# A minibinder on the strand edge of a TonB C-terminal domain

## The starting pose

The starting design was a 68-residue minibinder that lay along an edge strand of its target, a TonB C-terminal domain-containing protein from Myxococcota.

Target sequence: MSKARPARLIWPKRTAETDQGTLVVLILSVDHDGFVTGVRRKGGSPRRRDEQAADAAWKFRYDPARDHDGRPIASKVDQPVVVL

Starting design: SGMRISVGVPEDEDGDGIVAIWTNLSLSERQLIAIARFAVERVAAGERTESPAFQRALERFVRRLRAQ

Co-folded model of the target and the binder:
Amino acid sequence: MSKARPARLIWPKRTAETDQGTLVVLILSVDHDGFVTGVRRKGGSPRRRDEQAADAAWKFRYDPARDHDGRPIASKVDQPVVVL
Amino acid sequence: SGMRISVGVPEDEDGDGIVAIWTNLSLSERQLIAIARFAVERVAAGERTESPAFQRALERFVRRLRAQ
Repeated sequence: MSKARPARLIWPKRTAETDQGTLVVLILSVDHDGFVTGVRRKGGSPRRRDEQAADAAWKFRYDPARDHDGRPIASKVDQPVVVL
Repeated sequence: SGMRISVGVPEDEDGDGIVAIWTNLSLSERQLIAIARFAVERVAAGERTESPAFQRALERFVRRLRAQ
């Protein structure tokens, strides 16, 4: 059984402000096709950057987790995301 | 080697420098932030995060970061 992992993430650069960063850890539900179907924040009180990370996470794509026979299955992934 | 690390920057015209990091390493928040800054700077200079050259530079940077 293998865990889901990013298949490809290619993004244009937008922000100019990078003097600080915030780590947000999300719990992602990833379906058998590698699409994000659920996003939850890990931990305490919501921060402004949590919403930014969660909104972006809907656009992530993964190779899905696979069972012992190699068939893709839905899974959950802890995803560290840094918001700069 | 046992190091597995990759980064992704969302393909989003209005993105805010959001960086996803996938790794088997135990890294601190400060180390993860440093990796994200490294990635954004190189992408701004025209590198692609899926290129082998980026991957080699990323792994070198992470090794230095962990040796501090």

The binder's second strand, through G17, V19 and I21, formed backbone hydrogen bonds along the target's Q79 to L84. Binder I18 rested against target Q52, A56 and V83, and binder A20 against F60. From the first strand, D12 made a salt bridge to target K59, while the binder's first helix covered target Q20, G21, L23, V82 and L84.

All structures here were computed, and each substitution was judged by a model's assessment of the interface, not by experiment. Each trial built on the baseline, the best design up to that point.

## The first helix and the two strands

In trial 1, E29→Y ranked worse than the starting design. Like the glutamate, the tyrosine lay against target L23, and it added a hydrogen bond to the backbone of target G21. These contacts did not explain the decline.

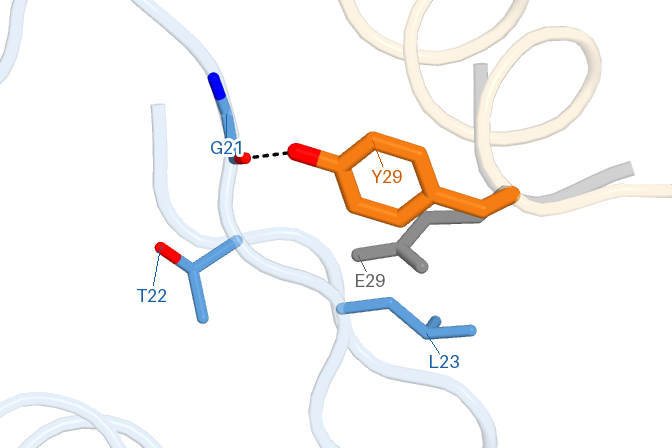
E29→Y beside target G21, T22 and L23, with the old side chain gray, the new one orange and the target's residues blue. In every panel, a dashed line is a polar contact in that particular model; the discussion ignores those that don't recur across predictions.

G8→E, in trial 2, was expected to hurt binding. The glycine had made no lasting contact, whereas the glutamate touched target L9. Elsewhere, binder D12 lost its salt bridge to K59, so the new contact may have come at the expense of the strand's existing fit.

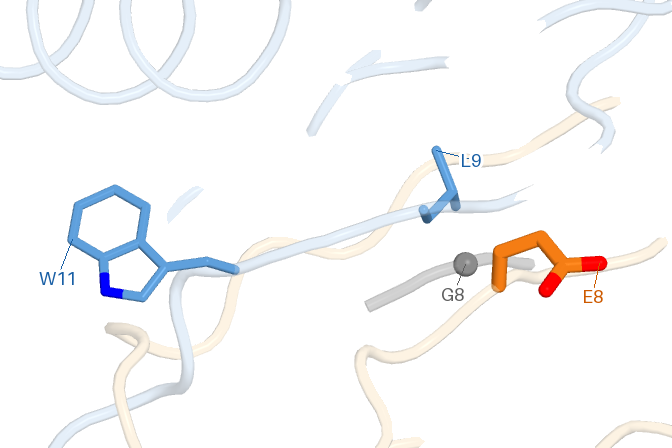
G8→E with target L9 and W11.

Trial 3, P10→I + G17→P, scored above the baseline, and both substitutions were carried forward. The old proline at position 10 had only grazed target A56 and F60, but the isoleucine settled against A56. The new P17 kept the backbone bond to target L84 and added packing against W11 and L84.

The pose shifted as well. Binder D12 exchanged its K59 salt bridge for a hydrogen bond to Q52, binder D16 paired with target R48 and R49, and binder A36 left L84. Better nonpolar packing was a plausible cause of the gain, though neither substitution could be credited alone.

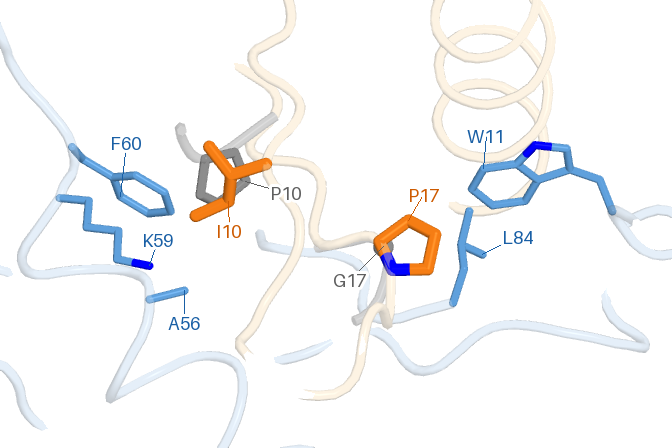
P10→I + G17→P near target W11, A56, F60 and L84, with the old binder laid onto the new pose.

## The helix and the strand beside target L84

F38→L left the ranking about the same in trial 4 and was not kept. Neither side chain had a steady hold on the target, although the pose moved and binder R37 gained a hydrogen bond to the backbone of target D19.

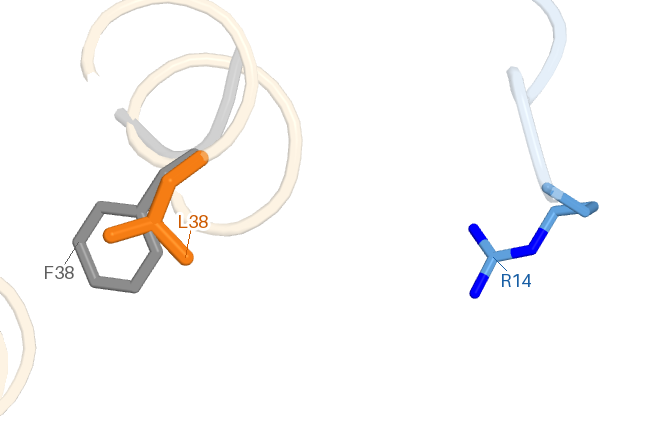
F38→L with target R14.

Predicted binding was also essentially unchanged in trial 5, with P17→A + A44→E. Alanine preserved the backbone bond to target L84 but gave up proline's packing on W11 and L84, while binder I10 gained contact with F60. Position 44 made no stable contact before or after. The proline ring appeared dispensable here, but the baseline stayed as it was.

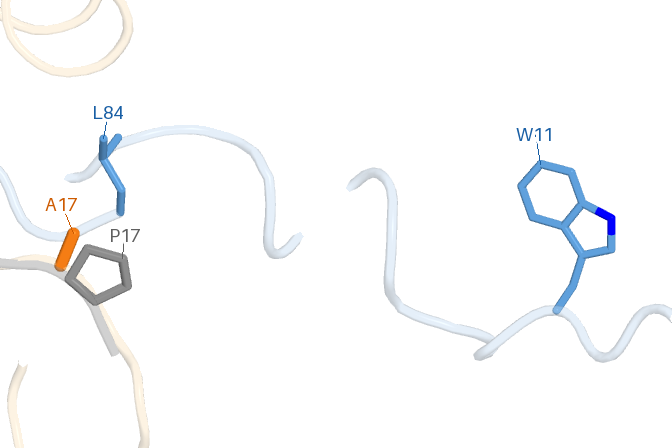
P17→A beside target W11 and L84.

Trial 6 combined P17→L + I33→L and was expected to be a weaker binder. L17 likewise kept only the backbone bond, and L33 covered target G21 and V82 as isoleucine had. Binder D16 lost its salt bridge to R49, and binder W22 gained a hydrogen bond to Y62. Since losing the proline had been tolerated before, the fault might have lain in the shape of either leucine or in the broken salt bridge.

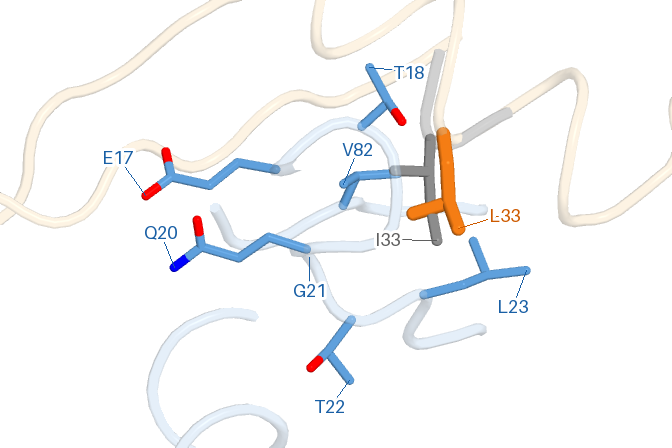
I33→L among target Q20, G21, L23 and V82.

## Around target F60 and beyond the contact face

With G8→Q in trial 7, predicted binding was stronger, and this design became the baseline. Where glycine had offered nothing, glutamine lay against target F60 and hydrogen-bonded to the backbone of R61. Binder I10 gained packing on K59 and F60, and binder A20 on Q79. In exchange, binder D16 let go of R48 and binder W22 lost its hold on Q79.

Glutamate, tried on the starting design, is nearly the same size, but only glutamine's amide can donate a hydrogen bond to a backbone carbonyl. That difference may explain their opposite outcomes.

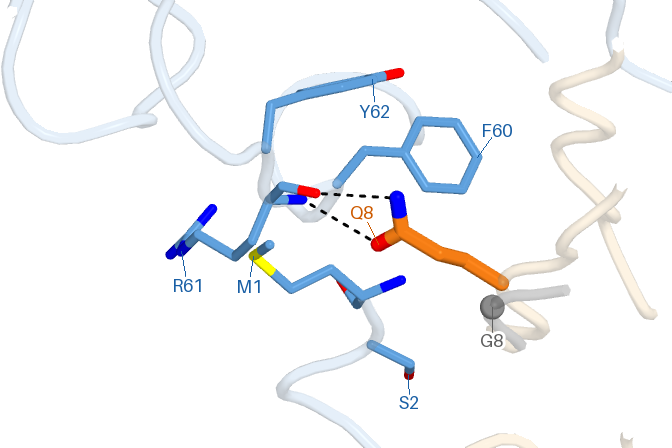
G8→Q with target F60, R61 and Y62.

I18→Y + A20→I ranked far worse in trial 8. The tyrosine kept target Q52 and V83 but touched A53 instead of A56, and I20 met F60 and Q79 as alanine had. The pose shifted, with binder R37 bonding to the backbone of target D19. Binder Q8 lost both F60 and R61, and binder I10 came off A56. Added bulk on the second strand probably displaced the first, though this trial could not divide the blame.

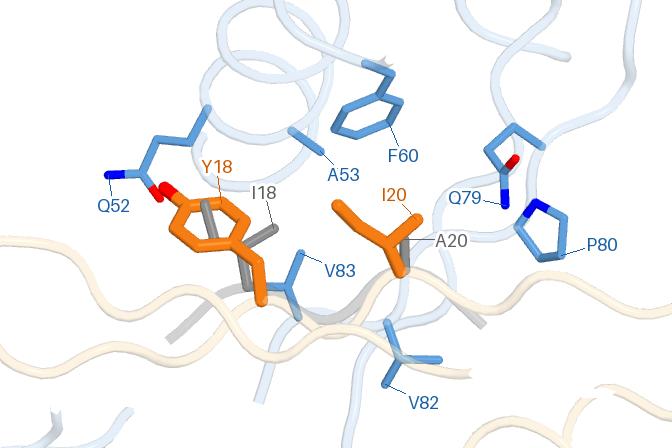
I18→Y + A20→I among target Q52, A53, F60, Q79 and V83.

In trial 9, E50→L scored level with the baseline and was set aside. This binder loop position had no lasting contact with the target, whether acidic or hydrophobic.

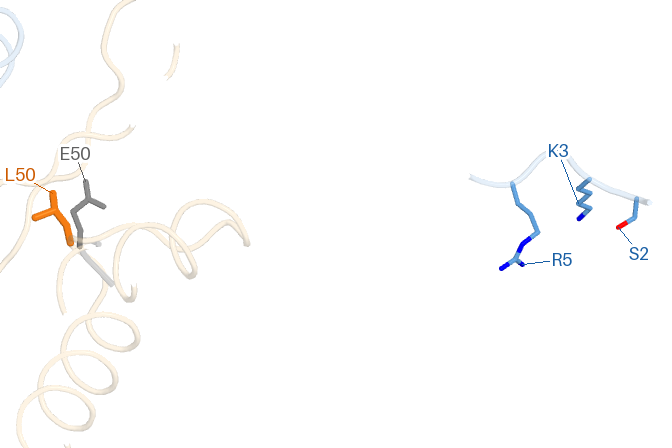
E50→L with target S2, K3 and R5.

Next door, T49→K made no real difference to the ranking in trial 10 and was also dropped. Neither threonine nor lysine engaged the target, and a new salt bridge from binder D16 to target R14 brought no evident benefit.

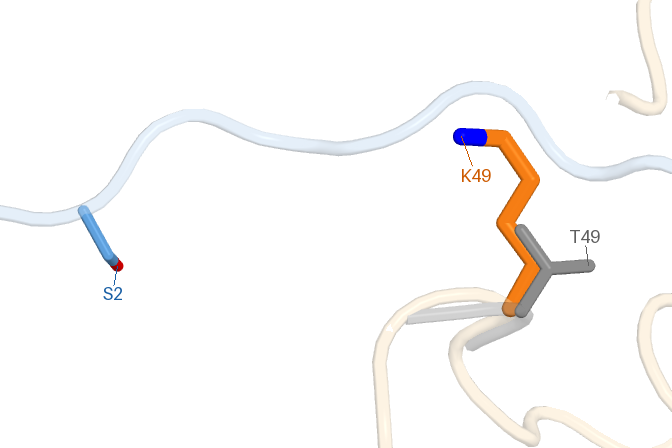
T49→K with target S2.

Trial 11, A20→H, scored far below the baseline. Histidine kept the packing on target F60 and Q79 and even added hydrogen bonds to Y62 and Q79, while binder D16 regained R48. However, binder Q8 again lost F60 and R61, and binder I10 lost A56. Enlarging position 20 was thus enough to disturb the first strand, apparently at a cost that the new bonds could not repay.

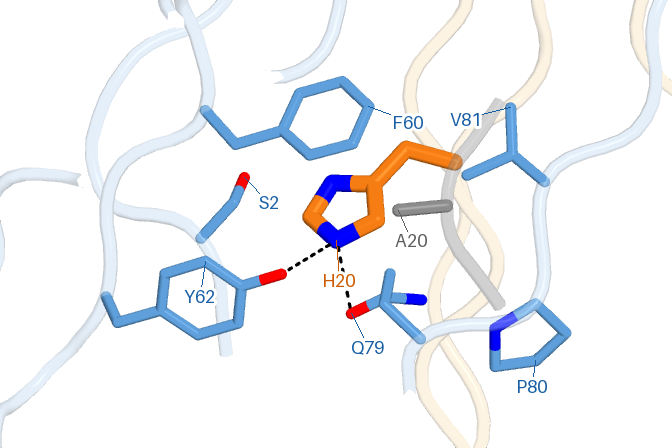
A20→H beside target F60, Y62 and Q79.

Q8→N was expected to hurt in trial 12. Asparagine carries the same amide on a chain one carbon shorter, and it merely brushed target F60 and made no bond to R61. The position seemed to need glutamine's reach as well as its chemistry.

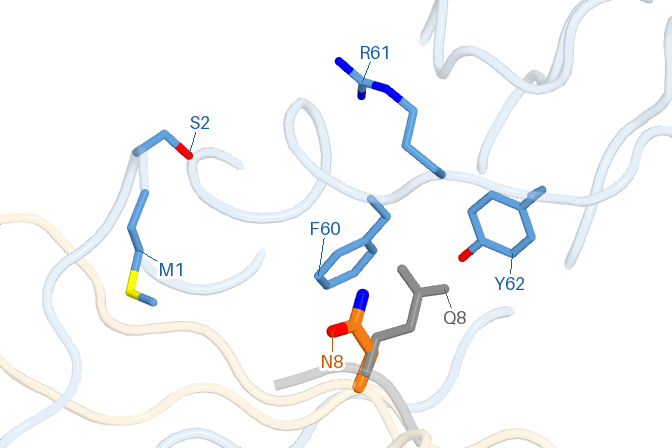
Q8→N with target F60, R61 and Y62.

Predicted binding was weaker with A20→L in trial 13. Leucine still met target F60 and Q79, but the pose shifted and binder Q8 and I10 lost the same contacts as with histidine. Polar and nonpolar replacements had caused the same disruption, which pointed to size as the problem.

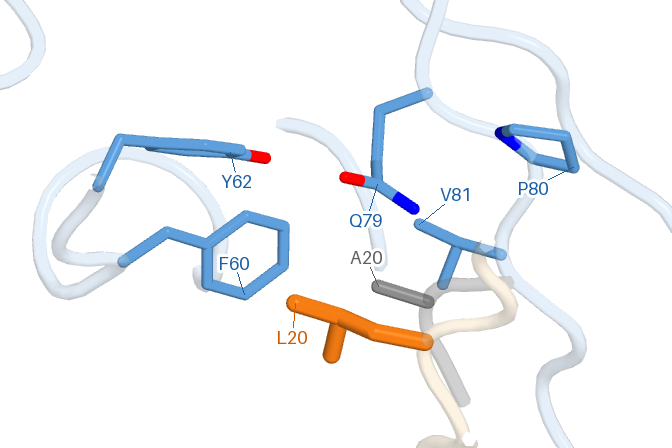
A20→L beside target F60, Y62 and Q79.

## The margins near target L84, W11 and Q79

Trial 14, P17→D + A36→G, ranked about even with the baseline and was not adopted. Aspartate kept the backbone bond to target L84 without proline's packing, and glycine only skimmed V82, where alanine had packed. The pose shifted and binder I10 left A56, suggesting that this loss alone had not caused the declines seen with larger residues at position 20.

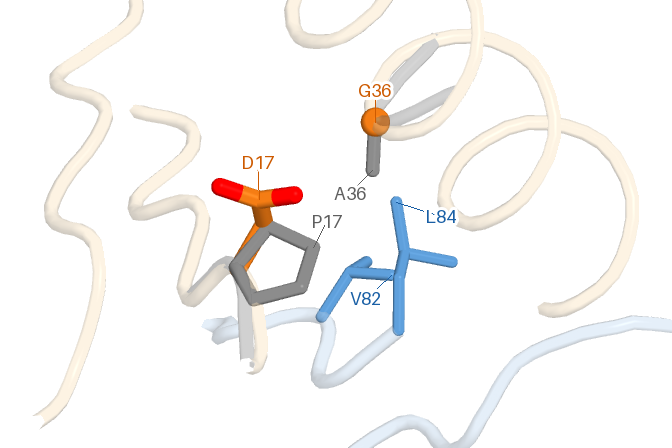
P17→D + A36→G near target V82 and L84, with the old binder laid onto the new pose.

A44→E, alone in trial 15, left predicted binding much as it was and was not retained. In this baseline the alanine touched target W11, whereas glutamate packed against target R8 and formed a salt bridge with it. Exposed salt bridges compete with water, which may be why the trade gained nothing.

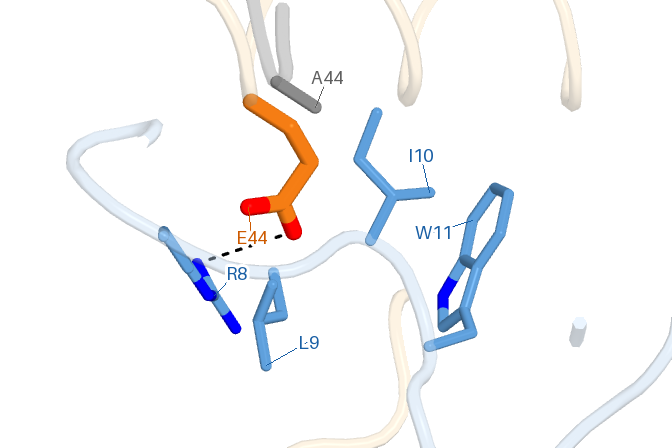
A44→E with target R8 and W11.

In trial 16, W22→G ranked better and became the baseline. The tryptophan had by then only grazed target Q79, and glycine did the same. Removing an underused ring or freeing the backbone might have eased the fit, but the contacts offered no explanation.

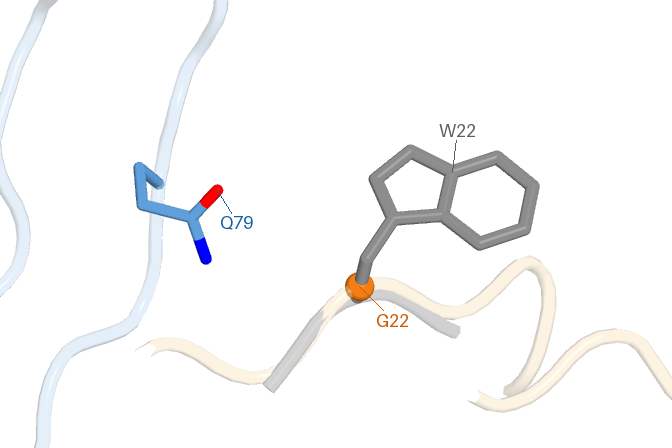
W22→G beside target Q79.

E11→R scored about the same as the baseline in trial 17 and was not kept. Glutamate had rested on target W11, while arginine only brushed K59. Binder G15, P17 and V40 also lost W11, and binder R37 gained a bond to the backbone of target Q20. The W11 contacts therefore seemed to contribute little.

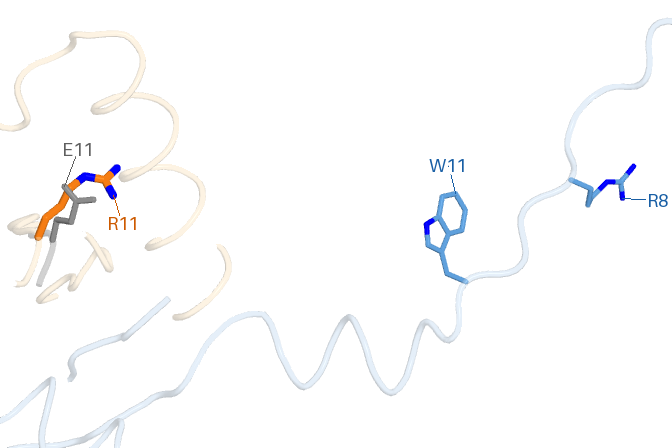
E11→R with target R8 and W11.

## The assembled interface

The best design overall came from trial 16 and carried G8→Q + P10→I + G17→P + W22→G. It ranked far better than the start, and its interface was predicted with confidence.

Final design: SGMRISVQVIEDEDGDPIVAIGTNLSLSERQLIAIARFAVERVAAGERTESPAFQRALERFVRRLRAQ

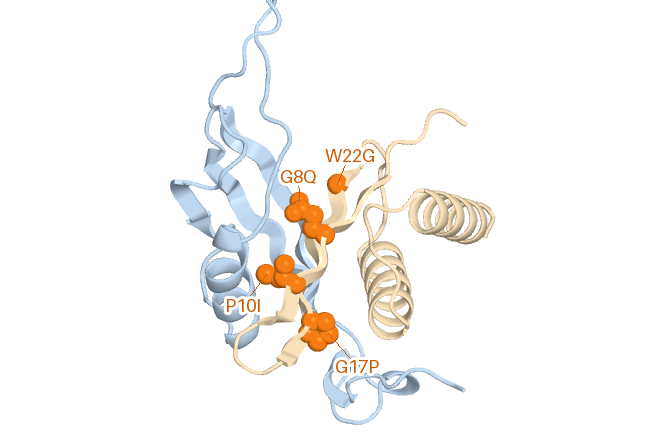
The whole final complex, with the target pale blue, the binder pale orange and the side chains that differ from the start as orange spheres.

The predictions favored a binder whose positions 17, 19 and 21 paired by their backbone with the target's edge strand, from Q79 to L84. Around target A56 and F60, they favored a long, neutral glutamine at binder position 8 reaching the R61 backbone, a small alanine at 20, and isoleucines at 10 and 18, although neither isoleucine was tested alone. Glycine was preferred to tryptophan at 22.

On the binder's helix, nonpolar L32, I33, A36 and V40 covered target L23, V82 and L84. Binder D12 and D16 supplied polar partners for target Q52 and R49. Side chains at binder positions 11, 38, 44, 49 and 50 appeared to matter little, and position 17 tolerated alanine or aspartate in the pairs tried.

The substitutions to avoid were glutamate or asparagine at 8, tyrosine at 29, leucines at 17 and 33 together, and above all added bulk at 20. There, even new hydrogen bonds came with much weaker predicted binding when the neighboring strand lost its grip on the target.